Biochemist: The target is a Primase C-terminal 2 domain-containing protein from unclassified Bacteroidota, possibly a single domain of it: MKTGAPKKTPGQLPADWREAVLELYHQGGSDKEVKALILIWMGRFSNDLWDRWLKEEEDFSETIKRGRILSEAWWELKGRSNLNNKEFNATLWYMNMKNRFGWADSQKIDHTSGGEKINIKLVRG

The starting minibinder is: DDEIIEEARRYLRENPDLEEARSTIRFLRFMLKAAEESQNMGPREKRRLIRLLKRKIQVYEDFVVEEEARQAANGGGD

Here is the predicted structure of the unmutated complex.
């Protein structure tokens, strides 16, 4: 006899979810895109469940953390690959990196409630 | 749905970025595959979502094809 019913866990995701998530990140995907993918897979998914899984589900947390690194590296490479391109808008690219990955001059995770909603500030604007 | 499609077209007119569009297509194809495989949607919801995703993918693919052609014409055929 088992004690208690389990809560929602990453075990309810498709069997290949880890590969799919890492592939999305590896191509420059973001946490928001991964959350949308999980939402479609499960039908319902919340930021609270995302936070819980990051805290309590080691395989999930490891996958997301690795994915974030891969995603950032992909976008960083795109910037370096265009250094000799005079038509390349480095400022717009940098604004995209800030928007996608929270590249800021500081670790602003503690202001998540005050984070820029959908507000993309264009530095040149 | 038509409003969502028109919004995508407007976005691409205002933000013509080839790499961002390609990244968006890859994301939308992940969403499309997930929608097709989902067992947590009613058949009507699933069909509607798949149709919307396919339409949005088409908008982005048309942009990529057109923009690649434009850049190729400017850069020559090497």
């Amino acid at each position: 006899m088992k004690t208690g019913a389990p809560k929602k866990t990453p075990g309810q995701l498709p069997a290949d979810w880890r590969e799919a998530v890492l592939e999305l990140y590896h191509q420059g995907g973001s946490d928001k895109e991964v959350k949308a993918l999980i939402l479609i897979w499960m039908g319902r998914f919340s930021n609270d469940l995302w936070d819980r899984w990051l805290k309590e589900e080691e395989d999930f947390s490891e996958t997301i953390k690795r994915g974030r690194i891969l995603s950032e590296a992909w976008w960083e490479l795109k910037g370096r690959s265009n250094l000799n391109n005079k038509e390349f808008n480095a400022t717009l690219w940098y604004m995209n990196m800030k928007n996608r990955f929270g590249w800021a001059d500081s670790q602003k995770i503690d202001h998540t409630s005050g984070g820029e909603k959908i507000n993309i500030k264009l530095v040149r604007g | 749905d038509d409003e969502i499609i028109e919004e995508a077209r407007r976005y691409l007119r205002e933000n013509p970025d080839l790499e961002e569009a390609r990244s968006t297509i890859r994301f939308l194809r992940f969403m499309l595959k997930a929608a097709e495989e989902s067992q947590n949607m009613g058949p009507r919801e699933k069909r509607r979502l798949i149709r919307l995703l396919k339409r949005k993918i088409q908008v982005y693919e048309d942009f990529v094809v057109e923009e690649e052609a434009r850049q190729a014409a400017n850069g020559g055929g090497d």

Structural biologist: All the structures and outcomes here are computed predictions rather than measurements, and real binding may differ.

Biochemist: The binder's loop residue Asn40 hydrogen-bonds to the backbone of target Trp41 and rests against Met42. N40Q would impair recognition. True?

Structural biologist: True, predicted recognition is impaired. The mutant has no reliable placement on the target. Glutamine keeps the amide, but its extra carbon probably carries it past the backbone partner.

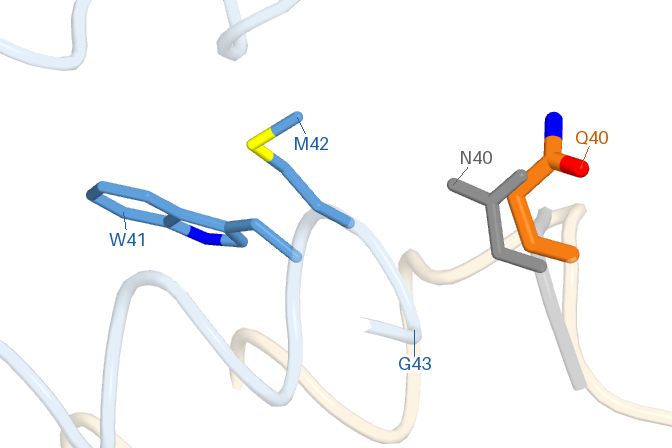
N40Q overlaid on the parent's pose, with the old side chain in gray, the new one in orange, and target Trp41, Met42 and Gly43 in blue. In every panel, a dashed line is a polar contact in that particular model; the discussion ignores those that don't recur across predictions.

Biochemist: Phe27, in the binder's second helix, touches target Leu24 and Glu33, while the binder's loop residue Ser38 hydrogen-bonds to the backbone of target Ile40. Does F27H+S38Q hurt binding?

Structural biologist: Yes, it is predicted to, and no convincing complex forms. Histidine is more polar than phenylalanine and glutamine is longer than serine, so either could be responsible.

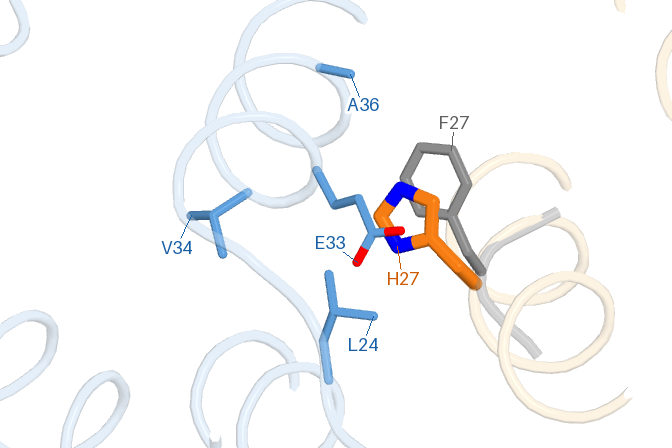
F27H overlaid on the parent's pose, near target Leu24, Glu33, Val34 and Ala36.

Biochemist: Can you help me understand the effect of S38N alone, at that same hydrogen bond to target Ile40?

Structural biologist: Modelled recognition suffers, and the binding mode becomes uncertain. Asparagine can form hydrogen bonds too, but perhaps not within the space that suits a small hydroxyl.

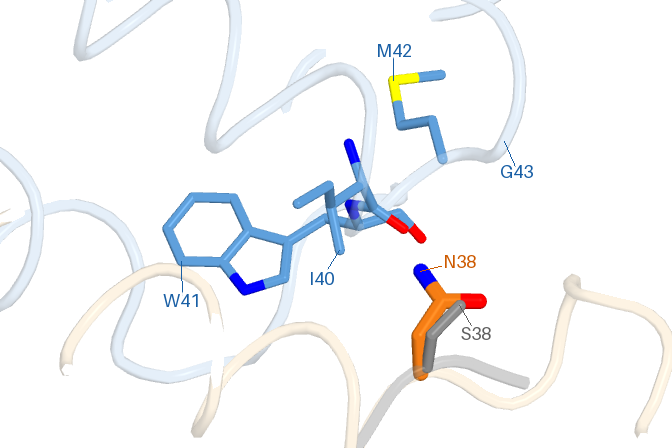
S38N overlaid on the parent's pose, beside target Ile40, Trp41, Met42 and Gly43.

Biochemist: Ala34, in the binder's second helix, sits against target Ile40 and Trp41. A34V would impair recognition. True?

Structural biologist: True, according to the prediction, which no longer settles on a pose. Valine's branched side chain may crowd a spot where the helix comes close to the target.

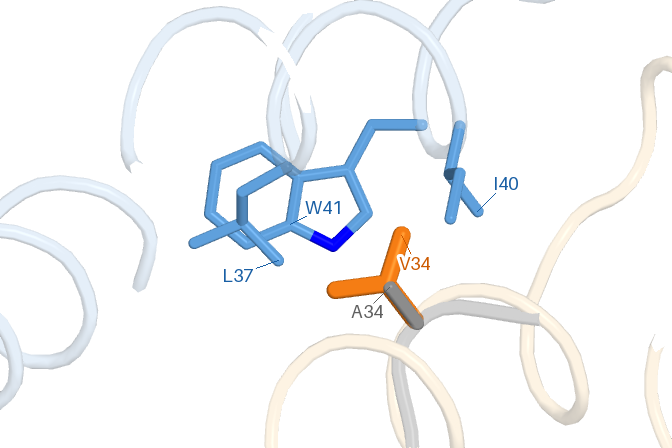
A34V overlaid on the parent's pose, with target Leu37, Ile40 and Trp41.

Biochemist: The binder's Phe30, in helix two, contacts target Glu23 and Leu24, and its Leu49, in helix three, contacts target Ile40. Does F30W+L49S hurt binding?

Structural biologist: Yes, predicted binding is weaker, with no dependable pose. Tryptophan may be too bulky, or serine may give up useful hydrophobic cover over target Ile40.

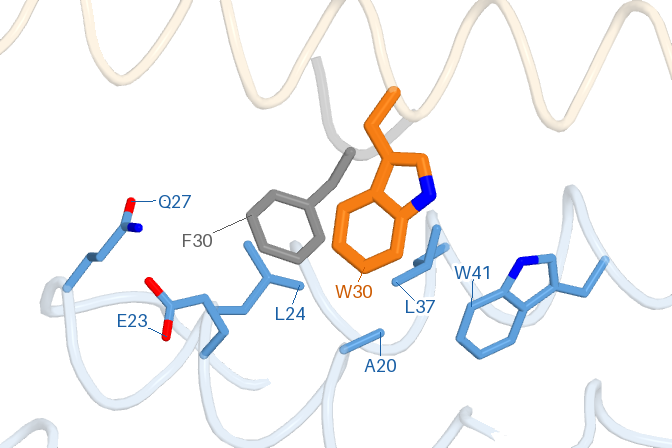
F30W among target Ala20, Glu23, Leu24, Gln27, Leu37 and Trp41.

Biochemist: I wonder how F27I affects recognition, given that the binder's ring lies against target Leu24 and Glu33.

Structural biologist: Predicted recognition improves, and this mutant becomes the parent. Ile27 meets target Leu24 and Gln27, and the binder shifts. Its Glu20 gains contact with target Trp74 and a salt bridge to Lys78, and its Thr24 hydrogen-bonds to target Arg124. Meanwhile binder Phe30 leaves target Glu23, and binder Ala34 eases away from target Ile40 and Trp41. A smaller hydrophobic side chain seems to let the helix seat differently.

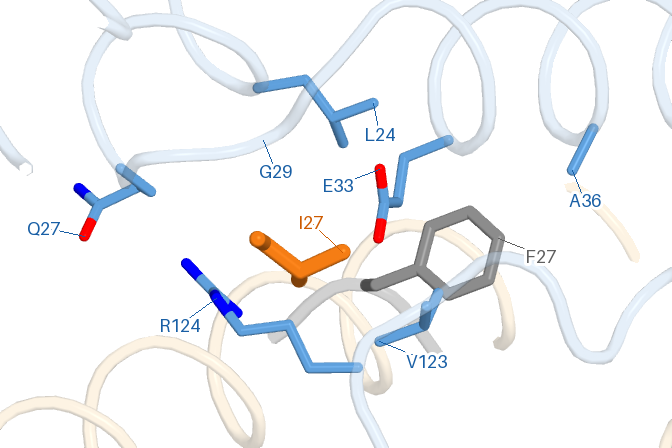
F27I with nearby target residues, including Leu24, Gln27, Glu33 and Arg124.

Biochemist: In this parent, Ile4 in the first helix touches target Lys121, and binder Phe30 touches target Ala20, Leu24 and Leu37. I4K+F30W would impair recognition. True?

Structural biologist: True, and the predicted loss is large, leaving no trustworthy pose. The new lysine might repel target Lys121. Both mutants containing F30W fare badly, which suggests crowding, though neither isolates it.

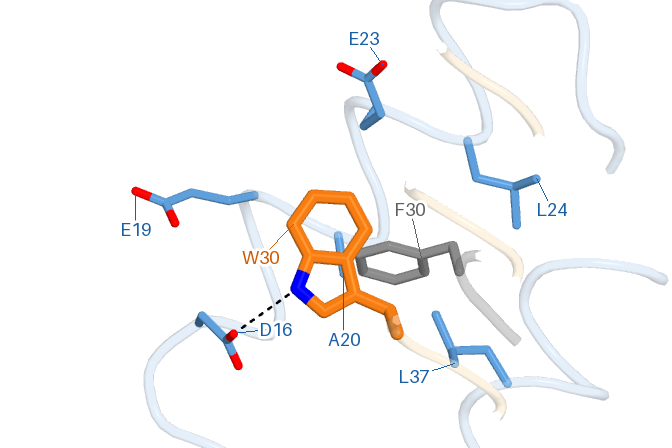
F30W with nearby target residues, including Ala20, Glu23, Leu24 and Leu37.

Biochemist: Binder Ser38 still hydrogen-bonds to the backbone of target Ile40. Does S38L hurt binding?

Structural biologist: Yes, binding is expected to weaken, and the binder's position is unresolved. Leucine adds bulk and has no hydroxyl to make that bond, and both probably matter.

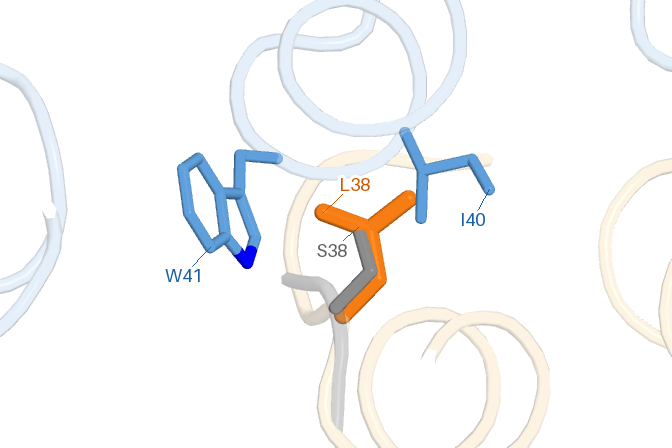
S38L overlaid on the parent's pose, next to target Ile40 and Trp41.

Biochemist: Glu7, in the binder's first helix, forms a salt bridge with target Lys121, while the binder's loop residue Met41 has no consistent partner. What does E7Q+M41L do to recognition?

Structural biologist: It improves greatly in the prediction, and both substitutions pass into the parent. Gln7 only grazes target Lys121, and Leu41 brushes target Ile40, Gly43 and Ile118. Binder Leu49 loses contact with target Ile120. These faint contacts don't explain so large a gain, and neither substitution can be credited alone.

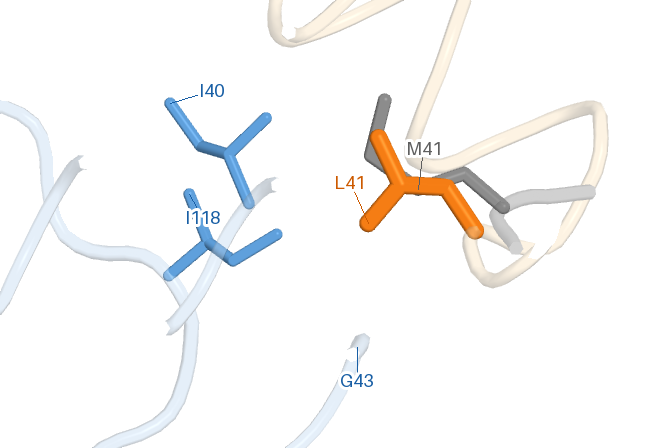
M41L beside target Ile40, Gly43 and Ile118.

Biochemist: Lys56, in the binder's third helix, hydrogen-bonds to the backbone of target Val123. K56V would impair recognition. True?

Structural biologist: Not true; predicted recognition stays about level, and the parent keeps lysine. Val56 finds no lasting contact, and the binder moves. Its Ile4 reaches target Asn96, its Asp17 forms a salt bridge with target Arg80, and its Glu19 meets target Lys78, which loses the bridge to binder Glu20. The gains may simply offset the losses.

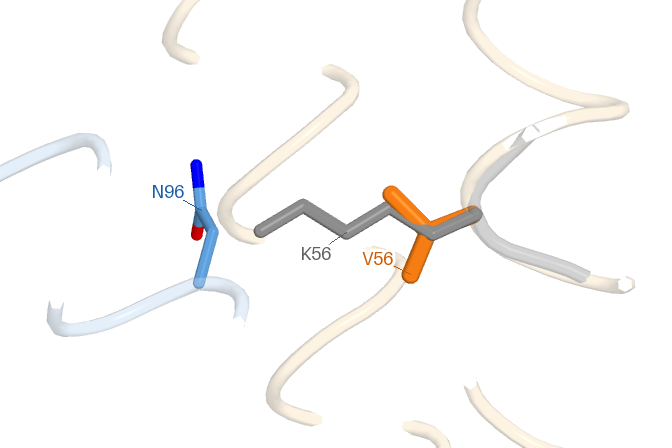
K56V with the parent overlaid on the new pose, showing target Asn96.

Biochemist: Binder Ala34 now only skims target Leu37, Ile40 and Trp41. Does A34F hurt binding?

Structural biologist: Yes, computed binding falls sharply. Phe34 does pack against target Leu37 and Trp41, but the pose changes. Binder Glu19 and Ser23 gain contacts with target Lys78 and Trp74, respectively, while binder Met31 loses target Ile40 and binder Glu20 loses its salt bridge. Since valine also does poorly here, I infer there is little room beyond a methyl group.

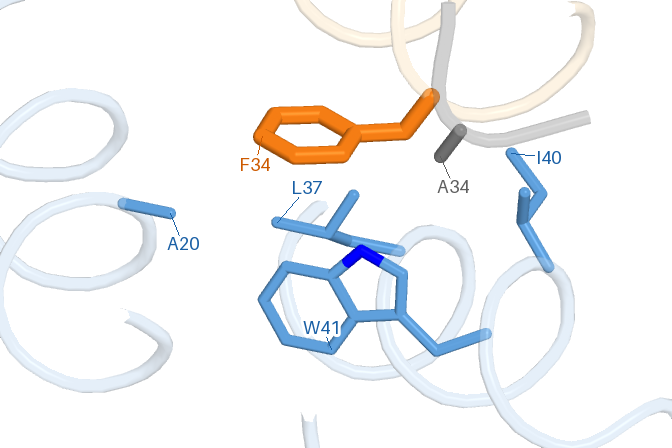
A34F among target Ala20, Leu37, Ile40 and Trp41.

Biochemist: Binder Leu41 lightly touches target Ile40, Gly43 and Ile118. Could you explain how L41F affects recognition?

Structural biologist: Predicted recognition suffers. The ring lies against target Ile40 and Gly43, binder Ser23 gains target Trp74, and binder Ile27 gains target Glu33. However, binder Glu20 loses both its contact with target Trp74 and its bridge to Lys78. Extra bulk in the loop may cost more elsewhere than it gains locally.

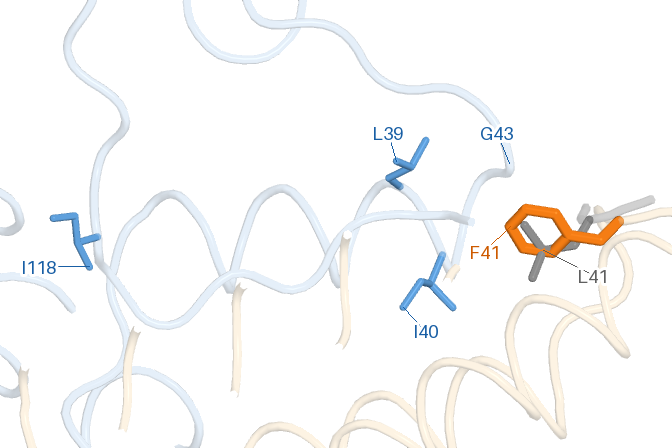
L41F beside target Leu39, Ile40, Gly43 and Ile118.

Biochemist: Binder Ser38 now both rests on target Ile40 and hydrogen-bonds to its backbone. S38A would impair recognition. True?

Structural biologist: True, modelled recognition is impaired. Ala38 hardly reaches target Ile40, and the binder repositions. With smaller and larger replacements both losing ground, serine's value probably lies in offering a hydroxyl on a very short side chain.

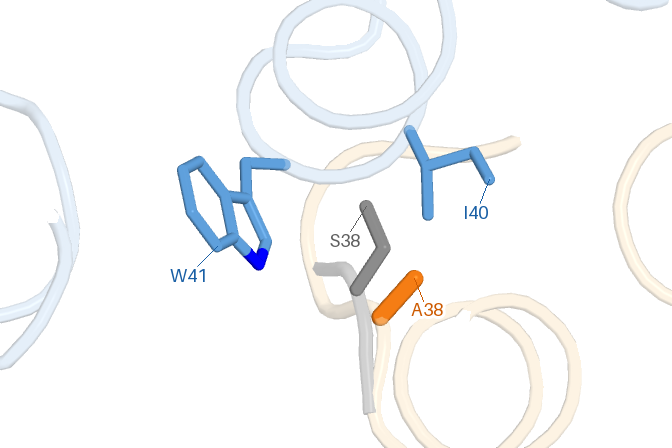
S38A next to target Ile40 and Trp41.

Biochemist: Met31, in the binder's second helix, nestles among target Glu33, Ala36, Ile40 and Val123. Does M31T hurt binding?

Structural biologist: Yes, the predicted damage is severe, and no clear pose emerges. Threonine is short, polar and less comfortable in a helix, so it probably cannot span the surface that flexible methionine covers.

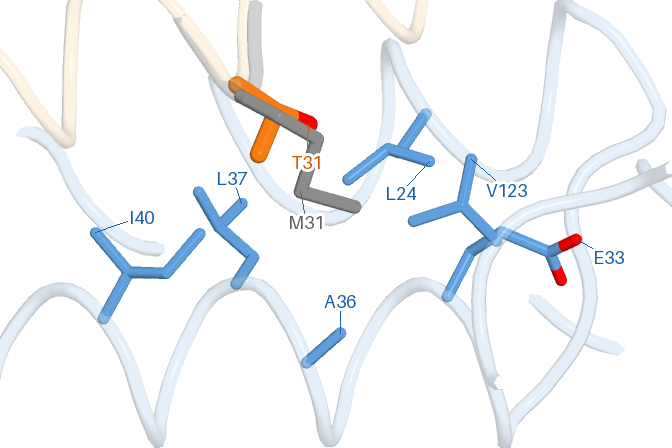
M31T overlaid on the parent's pose, with target residues including Glu33, Ala36, Ile40 and Val123.

Biochemist: Ser23, in the binder's second helix, hydrogen-bonds to target Arg124 and the backbone of target Gln27, while binder Leu41 brushes target Ile40, Gly43 and Ile118. I wonder what S23K+L41Y does to recognition.

Structural biologist: It suffers greatly in the prediction, and the binder cannot be placed with confidence. Lysine may break those bonds and repel target Arg124, while tyrosine may share phenylalanine's difficulty at position 41. Their contributions can't be separated.

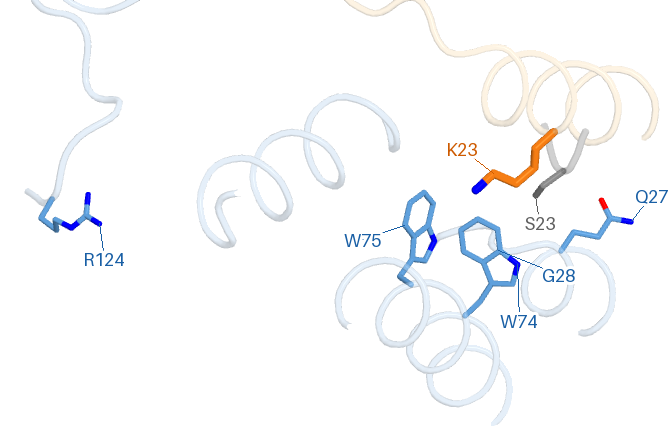
S23K among target Gln27, Gly28, Trp74, Trp75 and Arg124.

Biochemist: In the parent, Phe30 leans on target Ala20. F30I would impair recognition. True?

Structural biologist: Not true; predicted recognition improves, and the substitution is kept. Ile30 fits against target Glu23, Leu24 and Leu37. Binder Ser23 gives up the backbone of target Gln27 to touch and hydrogen-bond with Trp74, and binder Ala34 closes onto target Ile40. Binder Glu20 loses target Trp75 and the Lys78 salt bridge, so that bridge appears dispensable. A compact aliphatic side chain likely suits this leucine-lined patch better than a ring.

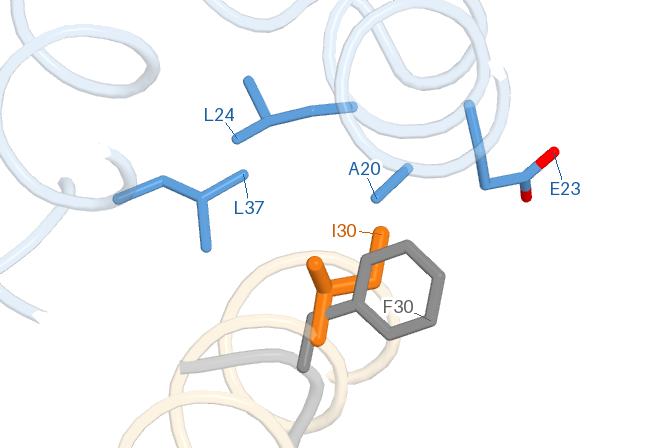
F30I among target Ala20, Glu23, Leu24 and Leu37.

Biochemist: Which design comes out best overall?

Structural biologist: The one carrying E7Q+F27I+F30I+M41L, which has a confidently modelled interface and is predicted to bind far better than the start: DDEIIEQARRYLRENPDLEEARSTIRILRIMLKAAEESQNLGPREKRRLIRLLKRKIQVYEDFVVEEEARQAANGGGD

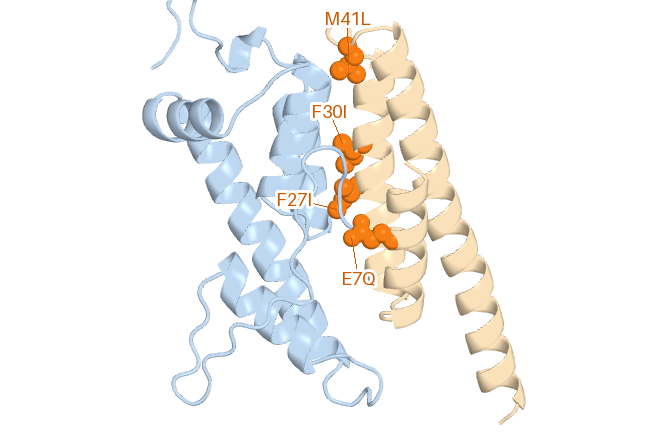
The whole final complex, with the target in pale blue, the binder in pale orange and the side chains that differ from the start as orange spheres.

Biochemist: So what does this target want from a binder?

Structural biologist: The predictions favor an aliphatic face on the binder's second helix, set against target Leu24, Ala36, Leu37 and Ile40. That means isoleucine over phenylalanine at 27 and 30, a long, flexible methionine at 31 and a small alanine at 34. In the following loop, they favor short polar side chains, Ser38 and Asn40, which hydrogen-bond to the target backbone at Ile40 and Trp41.

Around that core, binder Ser23 hydrogen-bonds to target Gln27 and Trp74, binder Asp17 pairs with target Lys78, and binder Leu49 covers target Ile40, though their individual worth is untested. The binder's Gln7 and Leu41 are favored as a pair, and position 56 tolerates valine. The predictions argue against enlarging Ala34, putting a short polar residue at 31, replacing Ser38, lengthening Asn40, or placing aromatic rings at 30 or 41.